The target was a bacteriocin from Lentilactobacillus: MKTKTMIATGLLTAGLGLGAVSTTANAASWHKGTPSALRGKWKTKPWTQSGYKYDYRSFISAHKIISEVRGLNGGPSDMAAPTVQHARYKYLGNHLYKFKGTSLGTSPSSCYIKWKSHNHIVIKPWSNNKVFSYYRY

The starting binder was a 117-residue nanobody: EVQLVESGGGLVQPGGSLRLSCAASGGTSGSGGWGWFRQAPGKEREFVAAIYSVFGITAYADSVKGRFTISADNSKNTAYLQMNSLKPEDTAVYYCAKDKEDGDDDWGQGTLVTVSS

Here is the predicted structure of the unmutated complex.
């Protein structure tokens, strides 16, 4: 399956895009919103800490990425990274996207997301040097 | 405020090699990717290579594939460009760039590479 958002549209500009022959989408511009192929409900495999089980969940909608850590057996739930409101994105090639926007306040917020398949994405929050596999549900 | 300082440029014969370095200092160290660009006299700046090491992704312009290799050392906050089999057409000022959280790249001042016999 191809997504239209995987067109090599942002490959050349002052951003860290890949070189591209076509400059049409390259207006060095951030696209408003999020790619439709990435929208949906996403969660990680669960993990255990101090006897409680958790997963991370990310909700990608037309203009936001909202994430939480969720307690699965009585532990607390809370907000998590990435949280990107008023989202804009660039396609960086190799199924990699960068998102920018704001957190819950006015602070800048961003992340990278790599598309792997319809049911699998990999998210890197900006401040974390680790990537997380998310699966559609 | 992040500063990027390129080094390693110089004069080299065709077929030779050079290794460029780009060290980031000052400000908040971002976890974003790195890129190299170049600008030859009378031409527009063009993309050379990019790396997003956390994802295991590298990318190259067609004109340098197989000859140039980008790498990064996160512990030193430094990116490198190994340039082999250099041609006169590779003569340019080489700039490094680093992605920032707010979406605008930081850019270095450039280092000159001259390939001539």
């Amino acid at each position: 399956m191809k997504t239209k958002t995987m067109i090599a549209t942002g490959l050349l500009t002052a951003g860290l895009g890949l070189g591209a022959v076509s400059t049409t989408a390259n207006a060095a511009s951030w696209h408003k919103g999020t790619p439709s192929a990435l929208r949906g409900k996403w969660k990680t495999k669960p993990w255990t800490q101090s006897g409680y089980k958790y997963d991370y969940r990310s909700f990608i909608s037309a203009h936001k990425i909202i994430s939480e850590v969720r307690g699965l057996n009585g532990g607390p739930s809370d907000m998590a990274a990435p949280t990107v409101q008023h989202a804009r994105y660039k396609y960086l090639g190799n199924h990699l996207y960068k998102f920018k926007g704001t957190s819950l306040g006015t602070s800048p917020s961003s992340c990278y997301i790599k598309w792997k398949s319809h049911n699998h994405i990999v998210i890197k929050p900006w401040s974390n040097n680790k990537v997380f596999s998310y699966y559609r549900y | 405020e992040v500063q990027l300082v390129e080094s390693g440029g110089g004069l080299v014969q065709p077929g030779g090699s050079l290794r460029l370095s780009c060290a980031a200092s000052g400000g908040t160290s971002g976890s974003g990717g790195w890129g190299w660009f170049r600008q030859a006299p009378g031409k527009e700046r063009e993309f050379v290579a990019a790396i997003y090491s956390v994802f295991g992704i590298t990318a190259y312009a067609d004109s340098v594939k197989g000859r140039f290799t980008i790498s990064a050392d996160n512990s030193k906050n430094t990116a490198y460009l190994q340039m082999n089999s250099l041609k006169p057409e590779d003569t340019a000022v080489y700039y490094c760039a680093k992605d920032k959280e707010d979406g605008d790249d930081d850019w270095g001042q450039g280092t000159l590479v001259t390939v001539s016999s």

The site lay mostly on the target's strands, where L92, L96 and Y112 offered a hydrophobic surface among the lysines K98, K114 and K124, with W126 on an adjoining loop. The nanobody covered the hydrophobic part with CDR2 and made polar contacts through CDR1 and CDR3. Numbering is sequential along each chain and follows no antibody scheme.

All structures and binding effects here were inferred by computation, not observed. Each variant was made from the best design so far, called the reference, and compared with it.

## Variant 1: S31G+I57V

In CDR1, S31 hydrogen-bonded to target K124 and the backbone of W126, while I57 in CDR2 lay against target N94, L96 and K114. Built from the starting design, S31G+I57V was predicted to bind neither more strongly nor more weakly, so the reference stood.

In a shifted pose, G31 lost the hydrogen bonds and V57 no longer reached target K114, but binder E101 gained packing against target S110. Either the lost contacts were worth little or the rearrangement compensated for them.

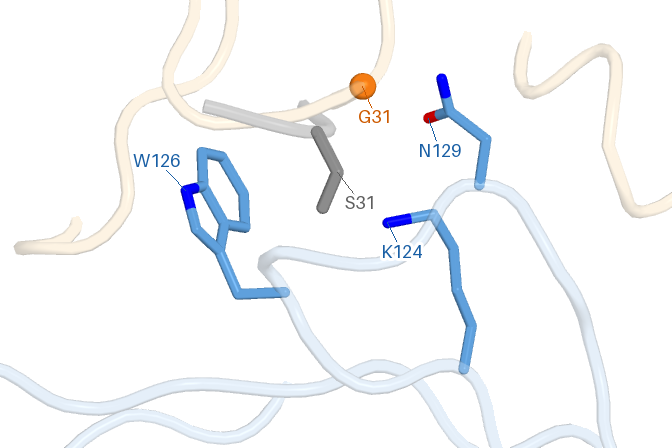
S31G beside target K124, W126 and N129, with the old side chain gray, the new one orange and target residues blue. Dashes in these pictures mark polar contacts in a single prediction; only those that persist from model to model count as bonds in the text.

## Variant 2: I57W+E101M

This pair enlarged I57, next to target N94, L96 and K114, and replaced CDR3's E101, which rested on target S109 and W126 and made a backbone hydrogen bond to S110. The modelled interface after I57W+E101M was far less stable.

No reliable pose emerged, so there were no new contacts to read, and the damage could not be assigned to either mutation.

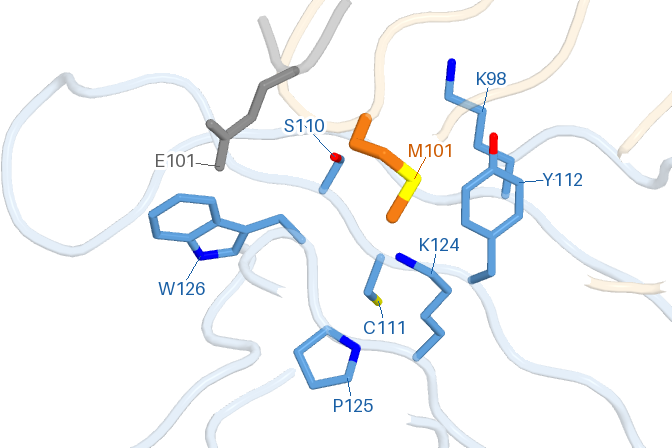
E101M with target K98, S110, C111, Y112, K124, P125 and W126.

## Variant 3: G32L+A97I

Binder G32 only grazed target Y112 and W126, and A97 had no lasting contact with the target. The predicted affinity of G32L+A97I was far lower than that of the reference.

The variant could not be placed with confidence. Leucine may have crowded the interface, or isoleucine may have disturbed the base of CDR3.

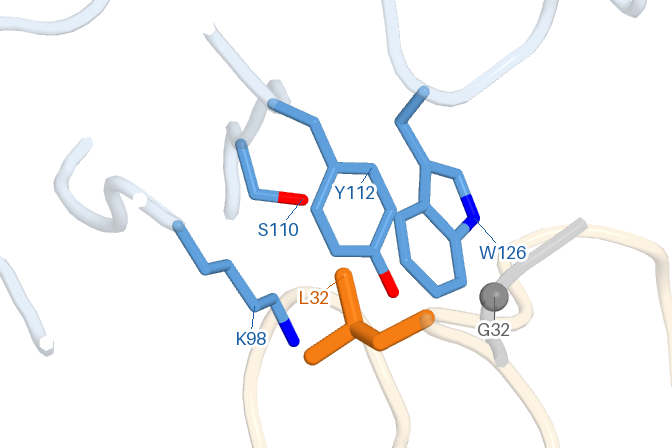
G32L laid onto the earlier design's pose, with target K98, S110, Y112 and W126.

## Variant 4: E101V

Here the only change was to the glutamate lying along target S109, S110 and W126. Built from the reference, E101V was predicted to be much the weaker binder.

This mutation alone left the complex without a dependable pose. Valine is short, branched and uncharged, so it plausibly matched neither glutamate's reach nor its attraction to a lysine-rich surface, although E101 had made no salt bridge.

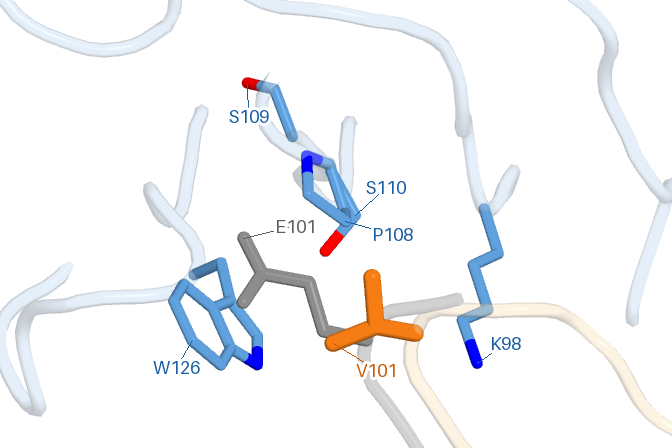
E101V with target K98, P108, S109, S110 and W126.

## Variant 5: G30S+D105Y

Both binder positions were peripheral: G30 brushed target W126, and D105 made no persistent contact. After G30S+D105Y the computed interface was more stable, and this variant became the reference.

S30 just reached target N129, and Y105 skimmed target A25, which hardly explained the gain. The pose shifted, however, and binder D102 came to rest on target P108. The benefit may have been indirect, and neither mutation could be credited separately.

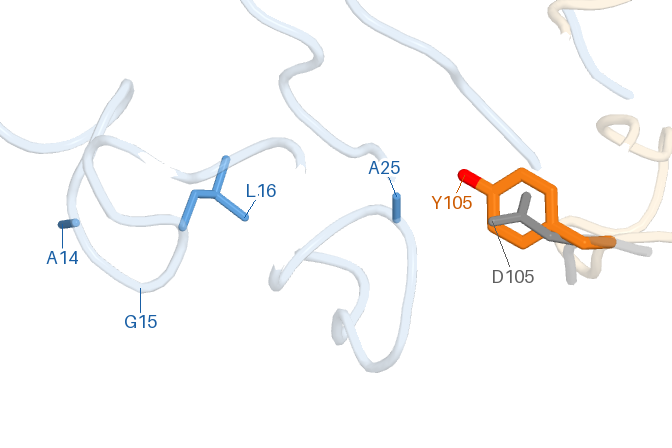
D105Y with target A14, G15, L16 and A25.

## Variant 6: E101D+G103P

In the new reference, binder E101 lay against target P108, S109, S110 and W126, while G103 lightly touched target W30, K90, K98 and K100. The affinity expected for E101D+G103P was far lower.

No trustworthy pose was found. Aspartate kept the charge but shortened the side chain, and proline restricted a flexible backbone; either could have spoiled the fit of CDR3.

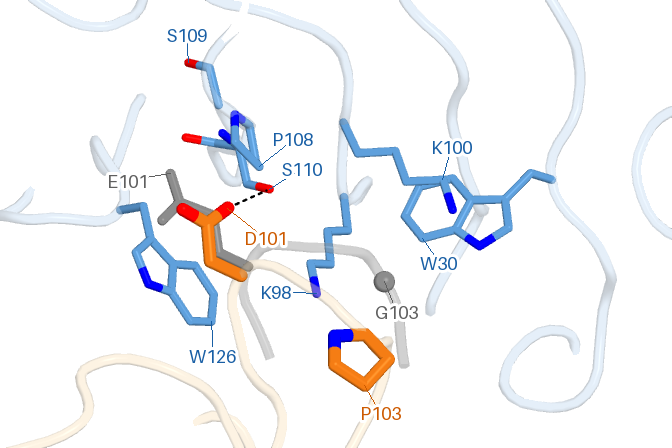
E101D+G103P with target W30, K98, K100, P108, S109, S110 and W126.

## Variant 7: G32N

Binder G32 made only glancing contact with target Y112, K124 and W126. The G32N variant was predicted to be the stronger binder and was carried forward as the reference.

With a shift in pose, N32 settled against Y112 and W126 and hydrogen-bonded to K124 and the W126 backbone. A compact amide probably suited this spot because it could fill space beside the aromatic rings while satisfying the polar groups around them.

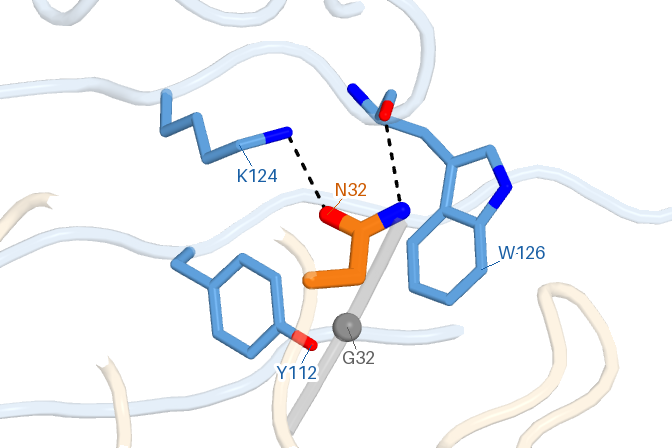
G32N with target Y112, K124 and W126.

## Variant 8: D99M+E101D

Binder D99 formed a salt bridge with target K98, hydrogen-bonded to Y112 and leaned on W126, while E101 ran along target P108 to S110 and W126. The interface after D99M+E101D was modelled as much less stable.

The binding mode became uncertain. Methionine could not reproduce the polar contacts of D99, a plausible cause, but the shortening at position 101 may have mattered as much.

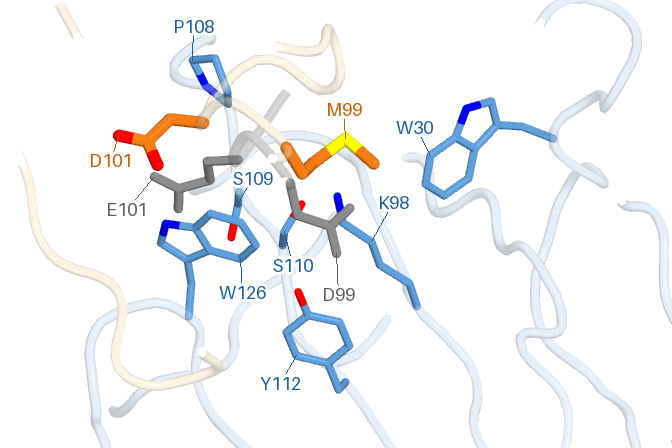
D99M+E101D laid onto the earlier design's pose, with target W30, K98, P108, S109, S110, Y112 and W126.

## Variant 9: G56D+I57Y

In CDR2, G56 had no regular partner, and I57 touched target N94, L96 and K114. The predicted affinity of G56D+I57Y was higher, making it the new reference.

The pose adjusted, and Y57 gave up K114 to lie across target L92, G93, N94 and L96, with a hydrogen bond to the L92 backbone. D56 found no steady contact. Tyrosine, offering a broad ring and a polar tip, seemed the likelier contributor, but it was not tested alone, and the added negative charge might also have helped.

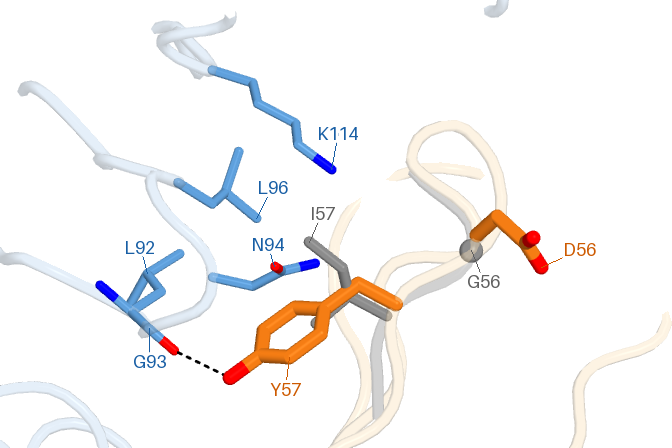
G56D+I57Y with target L92, G93, N94, L96 and K114.

## Variant 10: E101P

Binder E101 still contacted target P108, S109, S110 and W126. Made from that reference, E101P was computed to be the weaker binder.

In a shifted pose, proline retained only the contact with W126. As with valine, the loss of reach and charge probably counted against it.

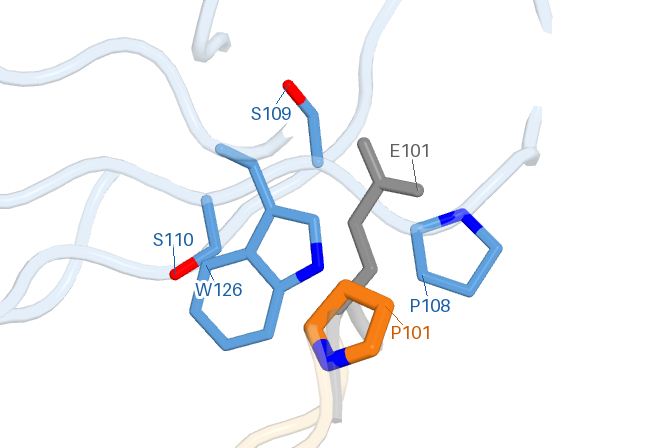
E101P with target P108, S109, S110 and W126.

## Variant 11: T28S

T28 in CDR1 made marginal contact with target W126. The predicted interface after T28S was about as stable as before, and the reference was kept.

The pose moved and S28 made no consistent contact, suggesting that threonine's methyl group had contributed little.

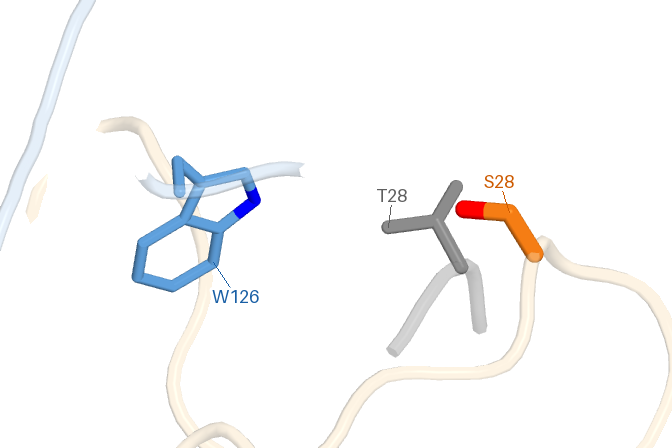
T28S with target W126.

## Variant 12: A59I+E101W

Binder A59 had no stable contact with the target, whereas E101 lay along target P108 to S110 and W126. The computed affinity of A59I+E101W fell far below that of the reference.

There was no convincing pose to inspect. A bulky, neutral indole may have fitted poorly in place of glutamate, though an effect of I59 could not be excluded.

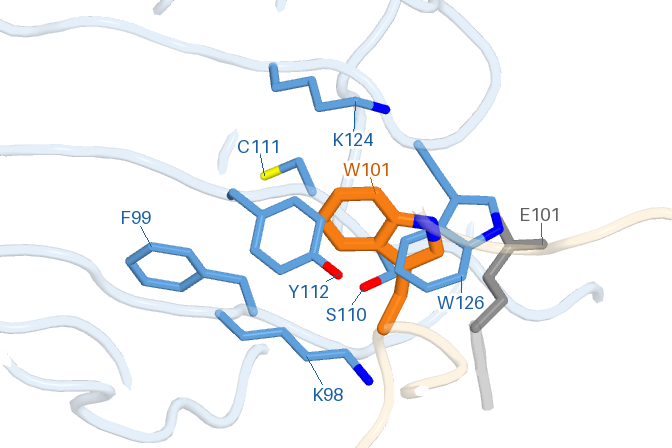
E101W laid onto the earlier design's pose, with target K98, F99, S110, C111, Y112, K124 and W126.

## Variant 13: G33I+E101Y

The backbone of binder G33 hydrogen-bonded to target Y112, and E101 occupied its place by target P108 to S110 and W126. G33I+E101Y was predicted to be a far weaker binder than the reference.

Its placement was unresolved. Isoleucine could have obstructed the close approach to Y112, and tyrosine exchanged a charge for bulk, but their effects were not separable.

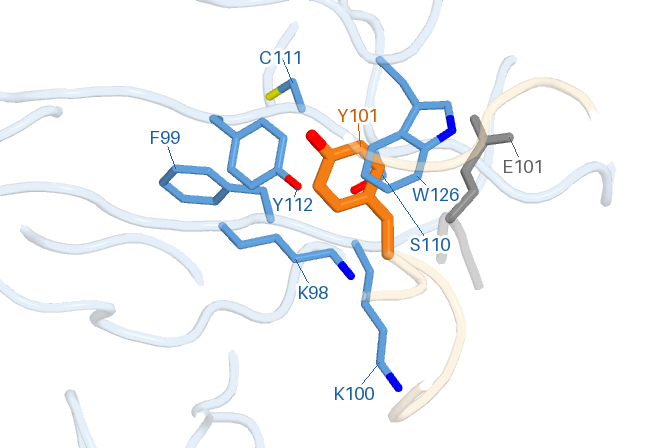
E101Y laid onto the earlier design's pose, with target K98, F99, K100, S110, C111, Y112 and W126.

## Variant 14: N32P

Binder N32 sat against target Y112 and W126, hydrogen-bonding to K124 and the W126 backbone. After N32P the modelled interface was far less stable.

Proline still contacted these residues but made none of the hydrogen bonds, and binder S31 lost its packing against target N129. Unsatisfied polar groups and a constrained CDR1 backbone were both plausible costs.

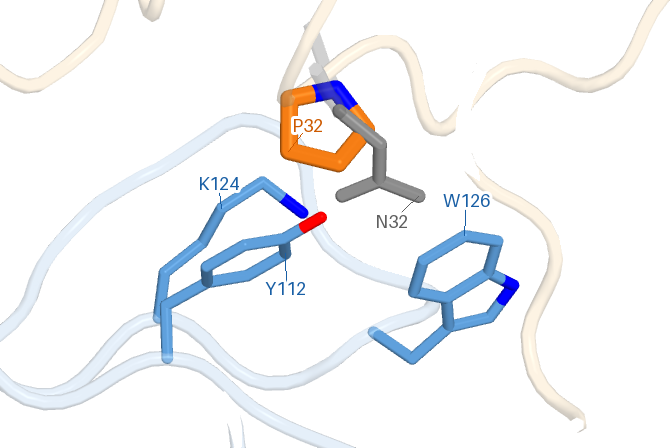
N32P with target Y112, K124 and W126.

## Variant 15: N32L

Leucine replaced the same asparagine, with its packing and hydrogen bonds among target Y112, K124 and W126. The expected affinity of N32L was much lower than the reference's.

No reliable pose remained. Glycine had supported one without any side-chain hydrogen bonds, so leucine probably did additional harm by pushing nonpolar bulk against polar groups.

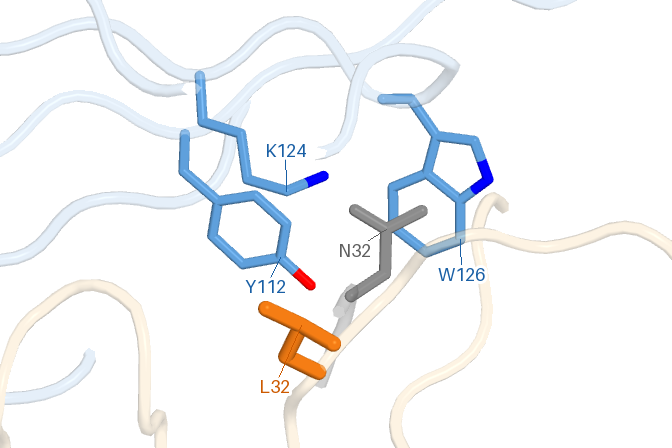
N32L with target Y112, K124 and W126.

## The final design and what the target favored

The best design was variant 9, carrying G30S+G32N+G56D+I57Y+D105Y: EVQLVESGGGLVQPGGSLRLSCAASGGTSSSNGWGWFRQAPGKEREFVAAIYSVFDYTAYADSVKGRFTISADNSKNTAYLQMNSLKPEDTAVYYCAKDKEDGDYDWGQGTLVTVSS

It was predicted to bind far better than the starting design, with a confidently modelled interface.

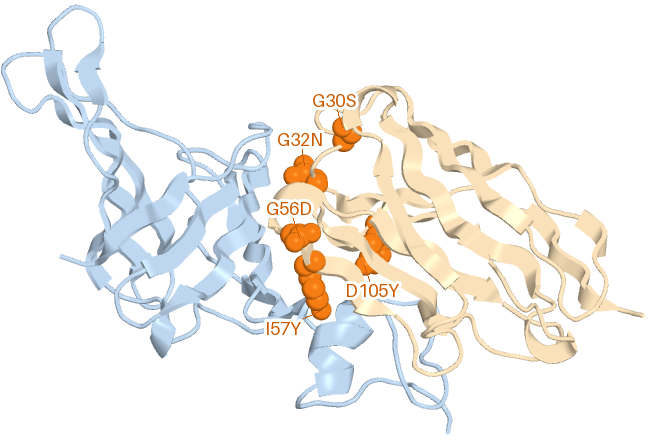
The final complex, with the target pale blue, the binder pale orange and side chains that differ from the start as orange spheres.

The predictions favored a binder with aromatic and hydrophobic side chains in CDR2. Y52, V54 and F55, never varied, together covered target L92, L96, Y112, V122 and V131. Tyrosine at 57, introduced alongside D56, extended that packing and added a hydrogen bond. In CDR1, the preference was for a compact polar residue at 32, with asparagine the best tried, beside a G33 whose backbone met target Y112.

In CDR3, the favored design was acidic. D99 paired with target K98, D104 paired with target K90 and hydrogen-bonded to W30, and E101 stretched along target P108 to S110 and W126. The backbones of binder K100 and G103 also hydrogen-bonded to target K98. Framework residues R45 and F47 added contacts with target A25 and L18, respectively.

Small substitutions at binder positions 28 and 31 appeared tolerable. The predictions argued against leucine or proline at 32 and against replacing E101, since every variant that did so fared worse, although only valine and proline were tested alone. G33I, D99M and G103P also deserved caution, but each came with an E101 mutation, so their individual costs remained unknown.